Engineer: The target is a polyketide cyclase from Frankiaceae: MEVYAAFAESDRRARWVRLPGKADQGNRYDVSLGGTELLRSTMRIGDSVERIERRTHTLQLVPGRLVVFTYEAVVNDQVRWVSLVSVGLRDSREQAAGTKLTWTEQYVLLVMTGDGADDVAHLRGGTGLHLNGLSAALGEGSAMRSVTPLNGR

The starting minibinder is: MREDILERLHRILRERGGGEVEAEQQREVILGPMSREELIEQFEEKLEEFYEEMKSSSRKSPAVIEQLVEKYREVLMEILDER

Predicted starting complex, target first:
């Protein structure tokens, strides 16, 4: 139930759902059914400035068990990809008081750098780091113990 | 209806993408007790994995990738230090 709340409650999401860089003042965390979350951040990397956005739309909330949403990853006003994500939650048998989280994501690249491999690497790596943020926000009593990531290709 | 919703959204995303479609990724993680030191070790492990994947997949210089990794490290540490 605590991990579910971390996804489903706006104040909880604000603790860990964050973009790298310097956050804009206009961030909005409305994760109710049919709600919209808007995150904006600015990163200076080398000589370039990247304005990044993540726009999330909540599609389904099943208490304690399932969260379904879509998101758009936007860089410098271009939507780079769109994803449909389901987050399944259940009690872990391997760890007392632990939660097994299953993140399933289906995506479409809309604007690619080169052959798209860079965008995919960023999407995959970003998801892993995002879930590390969840572990950190849940505190010392909760942490991520990852098995080998599955690529559903 | 629940199972059909995911299939319908996936089909719509594929039909409207226009670009190359890579179907999906799936991850399983177990969230349980871990000390601050263990969390930081996992951060660094995943940051290193991210760096290597970007280096092998990107035309960005190693220095640019390192700067990106540092931005992610900063936000992870902010989250950790706020609890």
């Amino acid at each position: 139930m605590e991990v579910y709340a971390a996804f489903a409650e706006s104040d909880r999401r604000a603790r860990w759902v964050r973009l790298p860089g310097k956050a804009d003042q206009g961030n909005r965390y409305d994760v109710s059914l049919g709600g919209t979350e808007l995150l904006r951040s600015t990163m200076r990397i080398g000589d370039s400035v990247e304005r990044i956005e993540r726009r999330t739309h909540t599609l389904q909330l099943v208490p304690g068990r399932l969260v379904v949403f879509t998101y758009e990853a936007v860089v410098n006003d271009q939507v780079r990809w769109v994803s449909l994500v389901s987050v399944g939650l259940r009690d872990s048998r391997e760890q007392a008081a632990g939660t097994k989280l299953t993140w399933t994501e289906q995506y479409v690249l809309l604007v690619m750098t080169g052959d798209g491999a860079d965008d995919v690497a960023h999407l995959r790596g970003g998801t892993g780091l995002h879930l590390n943020g969840l572990s950190a926000a849940l505190g010392e009593g909760s942490a991520m113990r990852s098995v080998t990531p599955l690529n559903g290709r | 209806m629940r199972e059909d919703i995911l299939e319908r959204l996936h089909r719509i995303l594929r039909e409207r993408g226009g670009g190359e479609v890579e179907a999906e990724q799936q991850r399983e993680v177990i969230l349980g007790p871990m000390s601050r030191e263990e969390l930081i070790e996992q951060f660094e492990e995943k940051l290193e994995e991210f760096y290597e994947e970007m280096k092998s997949s990107s035309r960005k210089s190693p220095a640019v990738i390192e700067q990106l990794v540092e931005k992610y490290r900063e936000v992870l540490m902010e989250i950790l230090d706020e609890r």

Analyst: All structures and outcomes here are computed predictions, untested by experiment.

Engineer: Binder Leu9 rests against target Leu84. Is the Leu9 to Phe variant a stronger binder than the start?

Analyst: No, it is predicted to be equivalent. The ring also reaches target Val82 and Ser83, to no apparent benefit, so the start remains the current lead.

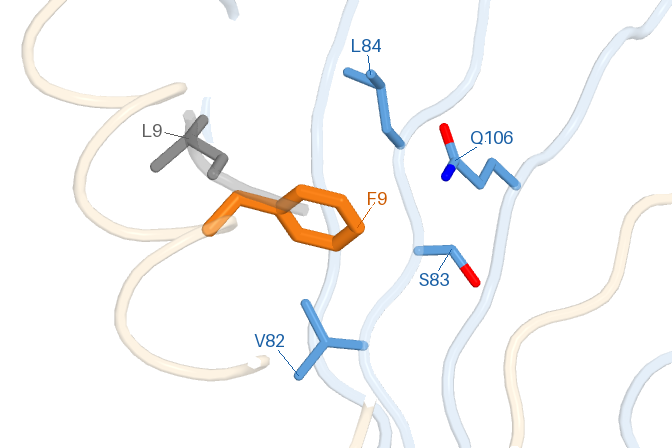
Leu9 to Phe near target Val82, Ser83 and Leu84, with the old side chain gray, the new orange and the target blue. Dashes in these pictures mark polar contacts in a single prediction; only those that persist from model to model count as bonds in the text.

Engineer: Binder Leu31 touches target Val3, Leu134, Ala143 and Met144. Does Leu31 to Ile keep, gain or lose binding?

Analyst: It is expected to keep it. Ile trades target Ala143 and Met144 for Leu101 and retains a backbone hydrogen bond to Thr99, apparently an even exchange.

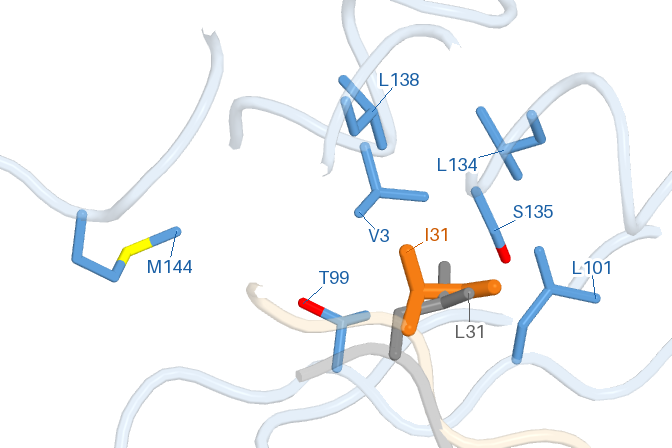
Leu31 to Ile near target Val3, Leu101 and Leu134.

Engineer: Binder Arg83 contacts target Gly139. Suppose I claim Arg83 to His binds better. Do you agree?

Analyst: I disagree; the predictions are about equal. His meets target Arg15 instead, suggesting this terminal contact matters little.

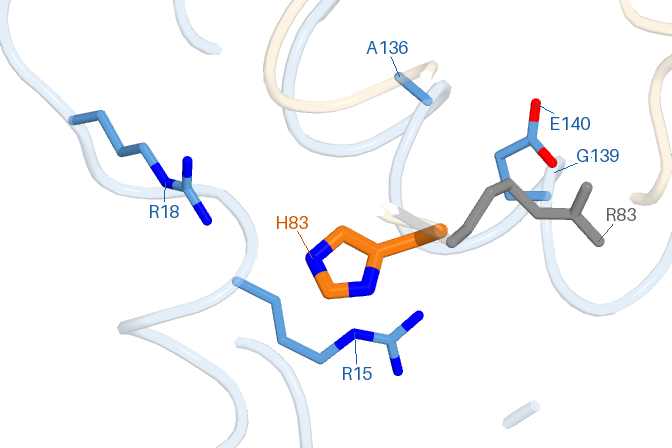
Arg83 to His near target Arg15 and Gly139.

Engineer: Binder Glu82 forms a salt bridge with target Arg18. How would Glu82 to Arg shift binding?

Analyst: No shift is predicted. Like charges now sit close together, so the bridge probably contributes little.

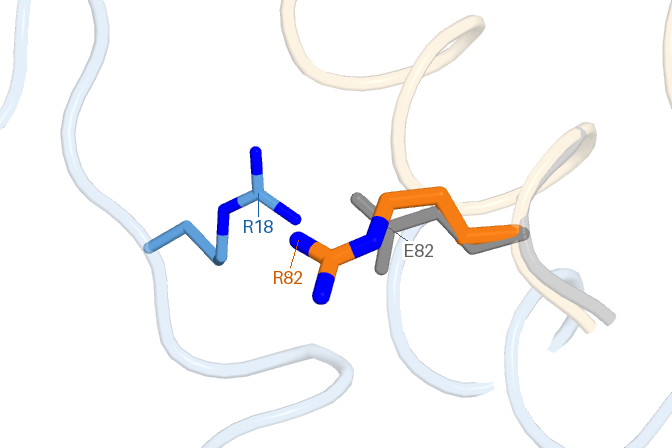
Glu82 to Arg beside target Arg18.

Engineer: Binder Val29, in the strand, touches target Leu101 and Met144. Would you keep or drop Val29 to Ile?

Analyst: Either way; modelled binding holds, so Val stays. Ile swaps target Met144 for Leu131, while the backbone pairing with Leu101, perhaps more important, survives.

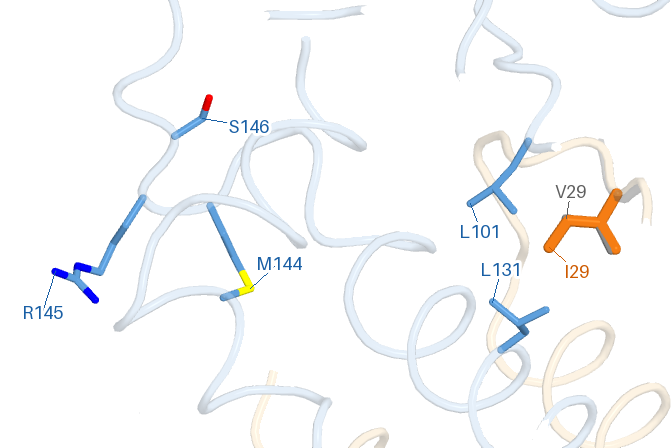
Val29 to Ile near target Leu101, Leu131 and Met144.

Engineer: Binder Gln26 touches target Thr102 and hydrogen-bonds to Thr104. Does Gln26 to Val improve or spoil binding?

Analyst: Neither, in the predictions. Val only grazes that target strand, so the hydrogen bond looks dispensable.

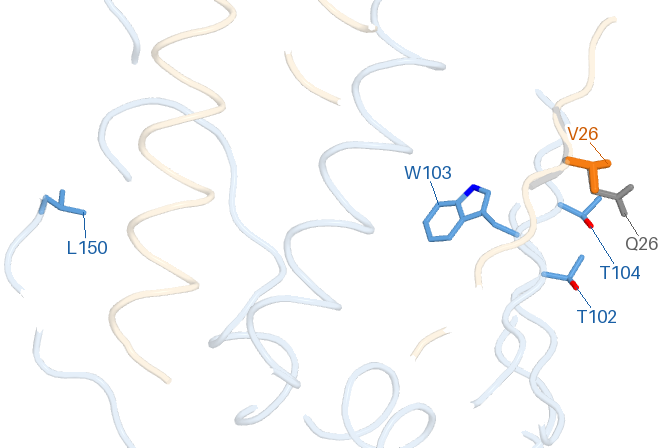
Gln26 to Val opposite target Thr102 and Thr104.

Engineer: Binder Glu20 skims target Leu109 and Met112, binder Arg36 skims target Glu140, and binder Lys46 contacts target Asn132. Is a variant with Glu20 to Pro, Arg36 to Phe and Lys46 to Ile stronger?

Analyst: No, it is predicted to be weaker. Ile adds target Gly128 and Leu129, but binder Leu76 loses Leu129; Pro and Phe remain peripheral. Disturbed packing may contribute, though no substitution can be singled out.

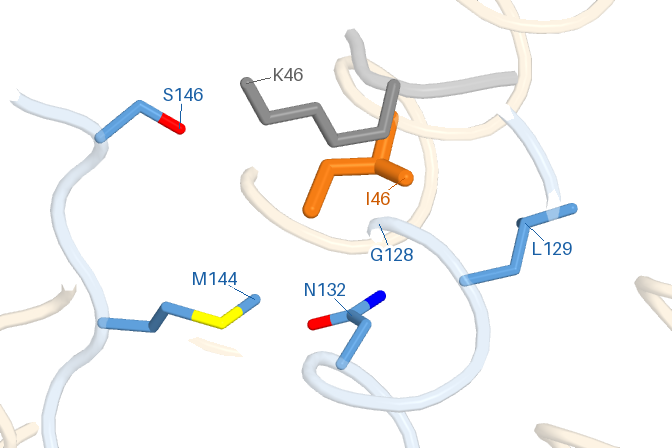
Lys46 to Ile near target Gly128, Leu129 and Asn132.

Engineer: Binder Leu39, in the second helix, meets target Ser135 and Ala143. What is expected of Leu39 to Tyr?

Analyst: A predicted loss of binding. Tyr hydrogen-bonds to target Ser135's backbone and touches Ala136, but the binder strand loses contacts with target Met144 and Arg145. The ring may be too bulky here.

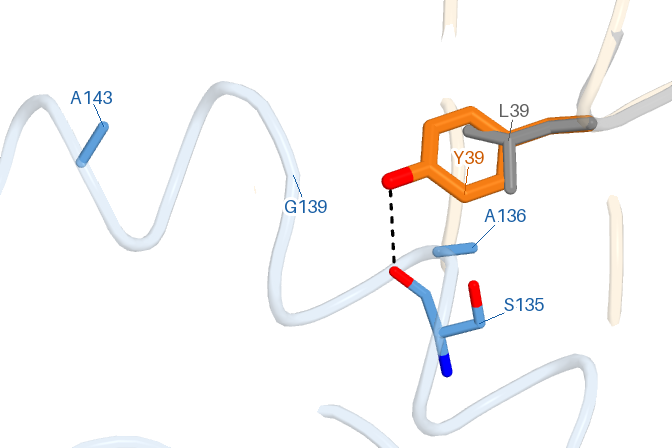
Leu39 to Tyr near target Ser135, Ala136 and Ala143.

Engineer: Binder Leu6 has no steady contact, Leu31 sits by target Val3 and Leu134, and binder Phe50 covers target His122, Gly125 and Leu129. Would you agree that combining Leu6 to Phe, Leu31 to Met and Phe50 to Arg helps?

Analyst: I disagree; computed binding is worse. The new Phe reaches target Leu84, and Met gains target Leu131 and Leu138. Arg hydrogen-bonds to target Ala121 and His122 but leaves Leu129. Losing aromatic packing could be the cost, though the substitutions aren't separated.

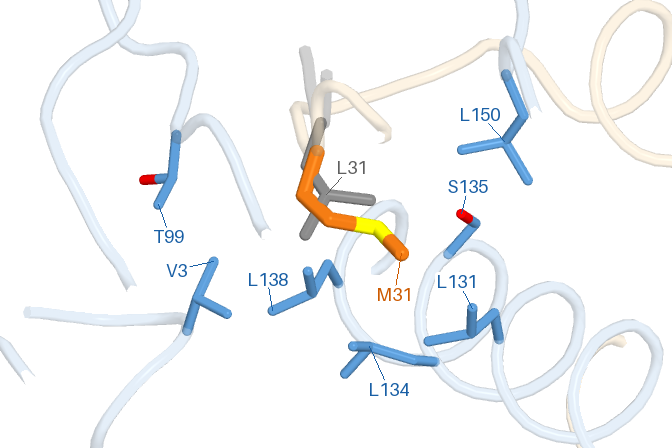
Leu31 to Met near target Leu131, Leu134 and Leu138.

Engineer: How would binding shift with Leu31 to Thr, at that same hydrophobic patch?

Analyst: It is not expected to shift. Thr loses target Val3 and Leu134, keeps Met144 and adds a hydrogen bond to Thr99's backbone. A large hydrophobic side chain seems optional.

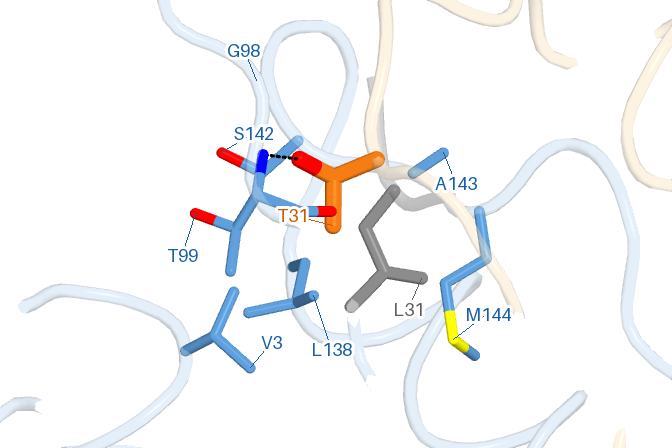
Leu31 to Thr near target Thr99 and Met144.

Engineer: Binder Gly32, just past the strand, shares a backbone hydrogen bond with target Ala143. Keep or drop Gly32 to Arg?

Analyst: Keep it; predicted binding improves, making this the current lead. Arg lies against target Gln95, while backbone bonds to target Ala143 and Glu140 disappear. The long side chain may offer the loop a better anchor.

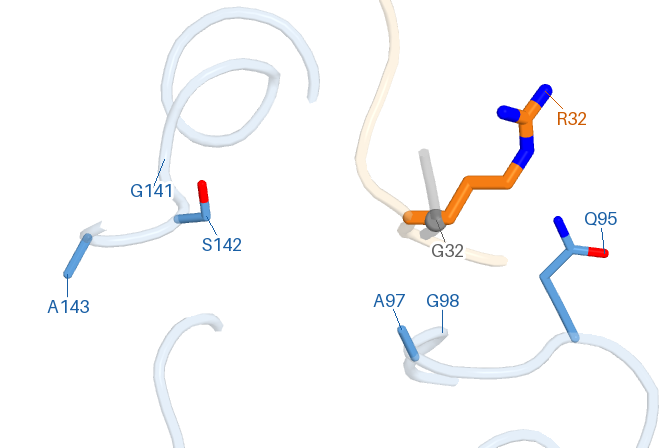
Gly32 to Arg near target Gln95 and Ala143.

Engineer: Binder Gln25 hydrogen-bonds to target Glu105 and Thr127, binder Val29 touches target Leu101, and binder Leu68 meets target Met43 and His122. Do Gln25 to Leu, Val29 to Ile and Leu68 to Trp together improve or spoil binding?

Analyst: They are predicted to spoil it. Leu cannot make those side-chain bonds. Trp adds target Ile45, Glu50 and Ile52, but binder Tyr72 loses its hydrogen bond to target His122. Since Val29 to Ile alone looks neutral in the starting design, I suspect the other substitutions.

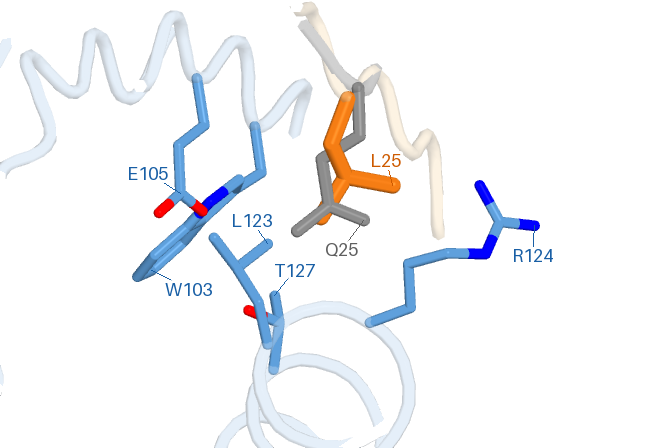
Gln25 to Leu near target Glu105 and Thr127.

Engineer: Binder Ile30 touches target Ser92, Gln95 and Lys100. Is Ile30 to Val stronger than the current lead?

Analyst: No, equivalent as modelled. Val keeps only target Gln95, so the extra reach seems unnecessary.

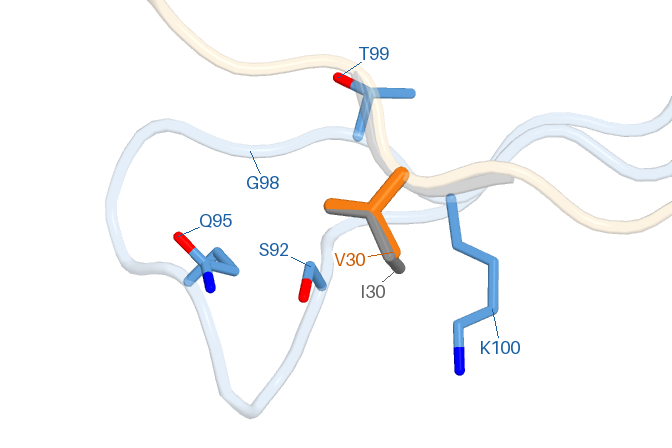
Ile30 to Val near target Ser92, Gln95 and Lys100.

Engineer: Binder Pro33 brushes target Ala97. Would Pro33 to Asp keep, gain or lose binding?

Analyst: It is expected to lose binding. Asp only grazes target Gly141, so contacts don't explain it; proline's rigidity may support the loop.

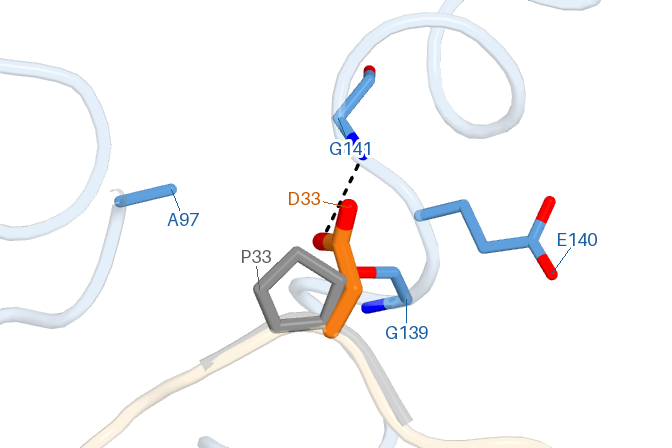
Pro33 to Asp near target Ala97 and Gly141.

Engineer: Binder Leu13 skims target Val108, binder Phe43 meets target Asn132 and Ala136, and binder Leu76 meets target Leu129 and Asn132. Say I claim Leu13 to Gln, Phe43 to Ile and Leu76 to His together bind better.

Analyst: I disagree; predicted binding is worse. Gln contacts target Val108, Ile loses target Ala136, and His hydrogen-bonds to target Leu129's backbone. Together they may leave poorer hydrophobic cover for the target helix.

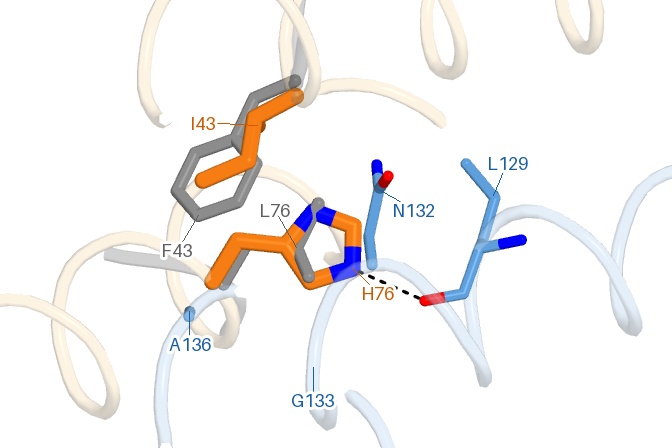
Leu76 to His and Phe43 to Ile near target Leu129, Asn132 and Ala136.

Engineer: Binder Gln26 contacts target Thr102 and Thr104, binder Met34 brushes target Gly139, and binder Ser57 touches target Ala117. How would Gln26 to Lys, Met34 to Tyr and Ser57 to Ala shift binding?

Analyst: It is predicted to strengthen, and all three join Arg32 in the current lead. Lys keeps target Thr102 without the Thr104 bond, Tyr makes only glancing contact, and Ala keeps target Ala117. These contacts don't explain the gain. Alanine might stabilize its helix, but the credit cannot be divided.

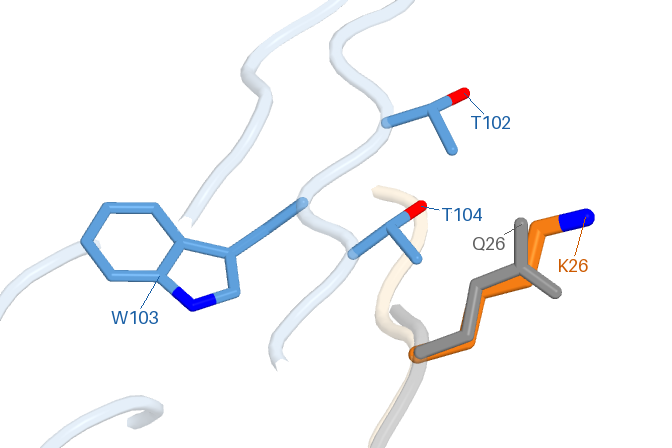
Gln26 to Lys opposite target Thr102 and Thr104.

Engineer: Binder Val21, in a loop, has no steady target contact. Keep or drop Val21 to Glu?

Analyst: Either way; computed binding doesn't move, probably because Glu finds no partner either. Val stays.

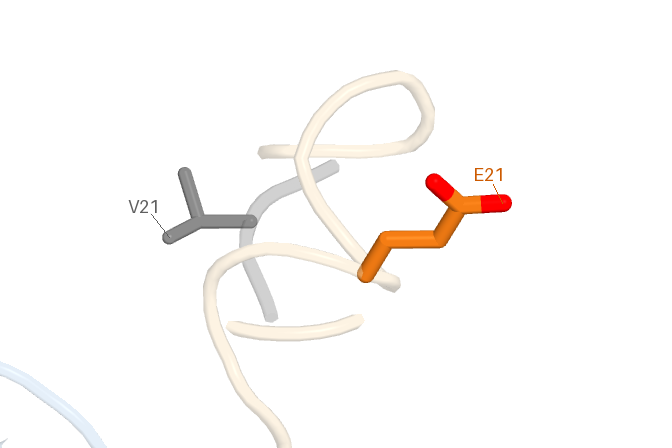
Val21 to Glu, with no target residue close enough to draw.

Engineer: Binder Leu9 now lacks steady contact, Lys46 touches target Asn132, and binder Lys71 lies against target Met43 and Ile45. Do Leu9 to Phe, Lys46 to Thr and Lys71 to Ala improve or spoil binding?

Analyst: They spoil it in the predictions. Phe gains contacts around target Leu84, and Thr hydrogen-bonds to target Asn132. However, Ala hardly reaches the target, and binder Phe50 and Tyr72 both lose target His122. Those losses plausibly outweigh the gains.

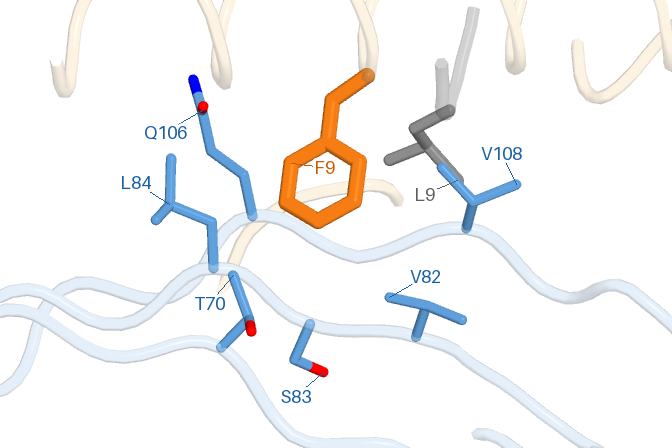
Leu9 to Phe near target Val82, Leu84 and Val108.

Engineer: Which design is best overall?

Analyst: The one carrying Gln26 to Lys, Gly32 to Arg, Met34 to Tyr and Ser57 to Ala. It is predicted to bind far better than the start, with a confidently modelled interface: MREDILERLHRILRERGGGEVEAEQKREVILRPYSREELIEQFEEKLEEFYEEMKSASRKSPAVIEQLVEKYREVLMEILDER

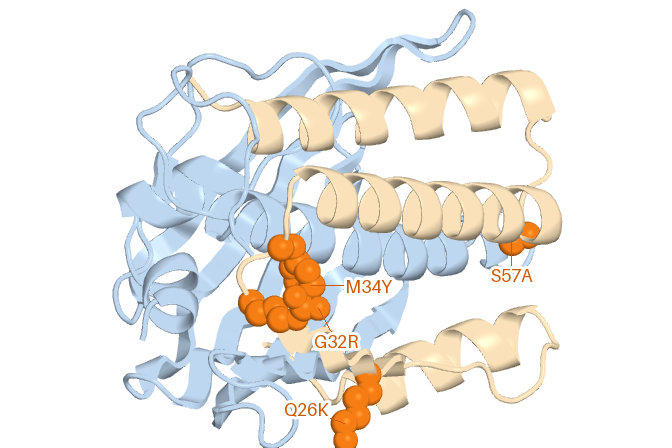
The final complex, with the target pale blue, the binder pale orange and changed side chains as orange spheres.

Engineer: What does this target want from a binder?

Analyst: The predictions favor a strand whose residues 23, 25, 27, 29 and 31 pair through the backbone with target Tyr107, Glu105, Trp103, Leu101 and Thr99. Binder positions 26, 29, 30 and 31 tolerate some variation, while polar Gln25 seems worth preserving. In the following loop, they favor Arg32, the only gain isolated to one substitution, and Pro33. Lys26, Tyr34 and Ala57 are favored as a set.

On the binder helices, the favored design keeps hydrophobic Leu39, Phe43, Phe50 and Leu76 against the target helix spanning His122 to Ala136. Binder Tyr72 hydrogen-bonds to target His122, and binder Leu68 and Lys71 cover target Met43.

The predictions argue against Tyr at binder position 39 and Asp at 33. Less certainly, because those substitutions come in groups, they disfavor making the helical face more polar or disturbing the contacts with target His122. Extra contacts alone do not reliably improve predicted binding.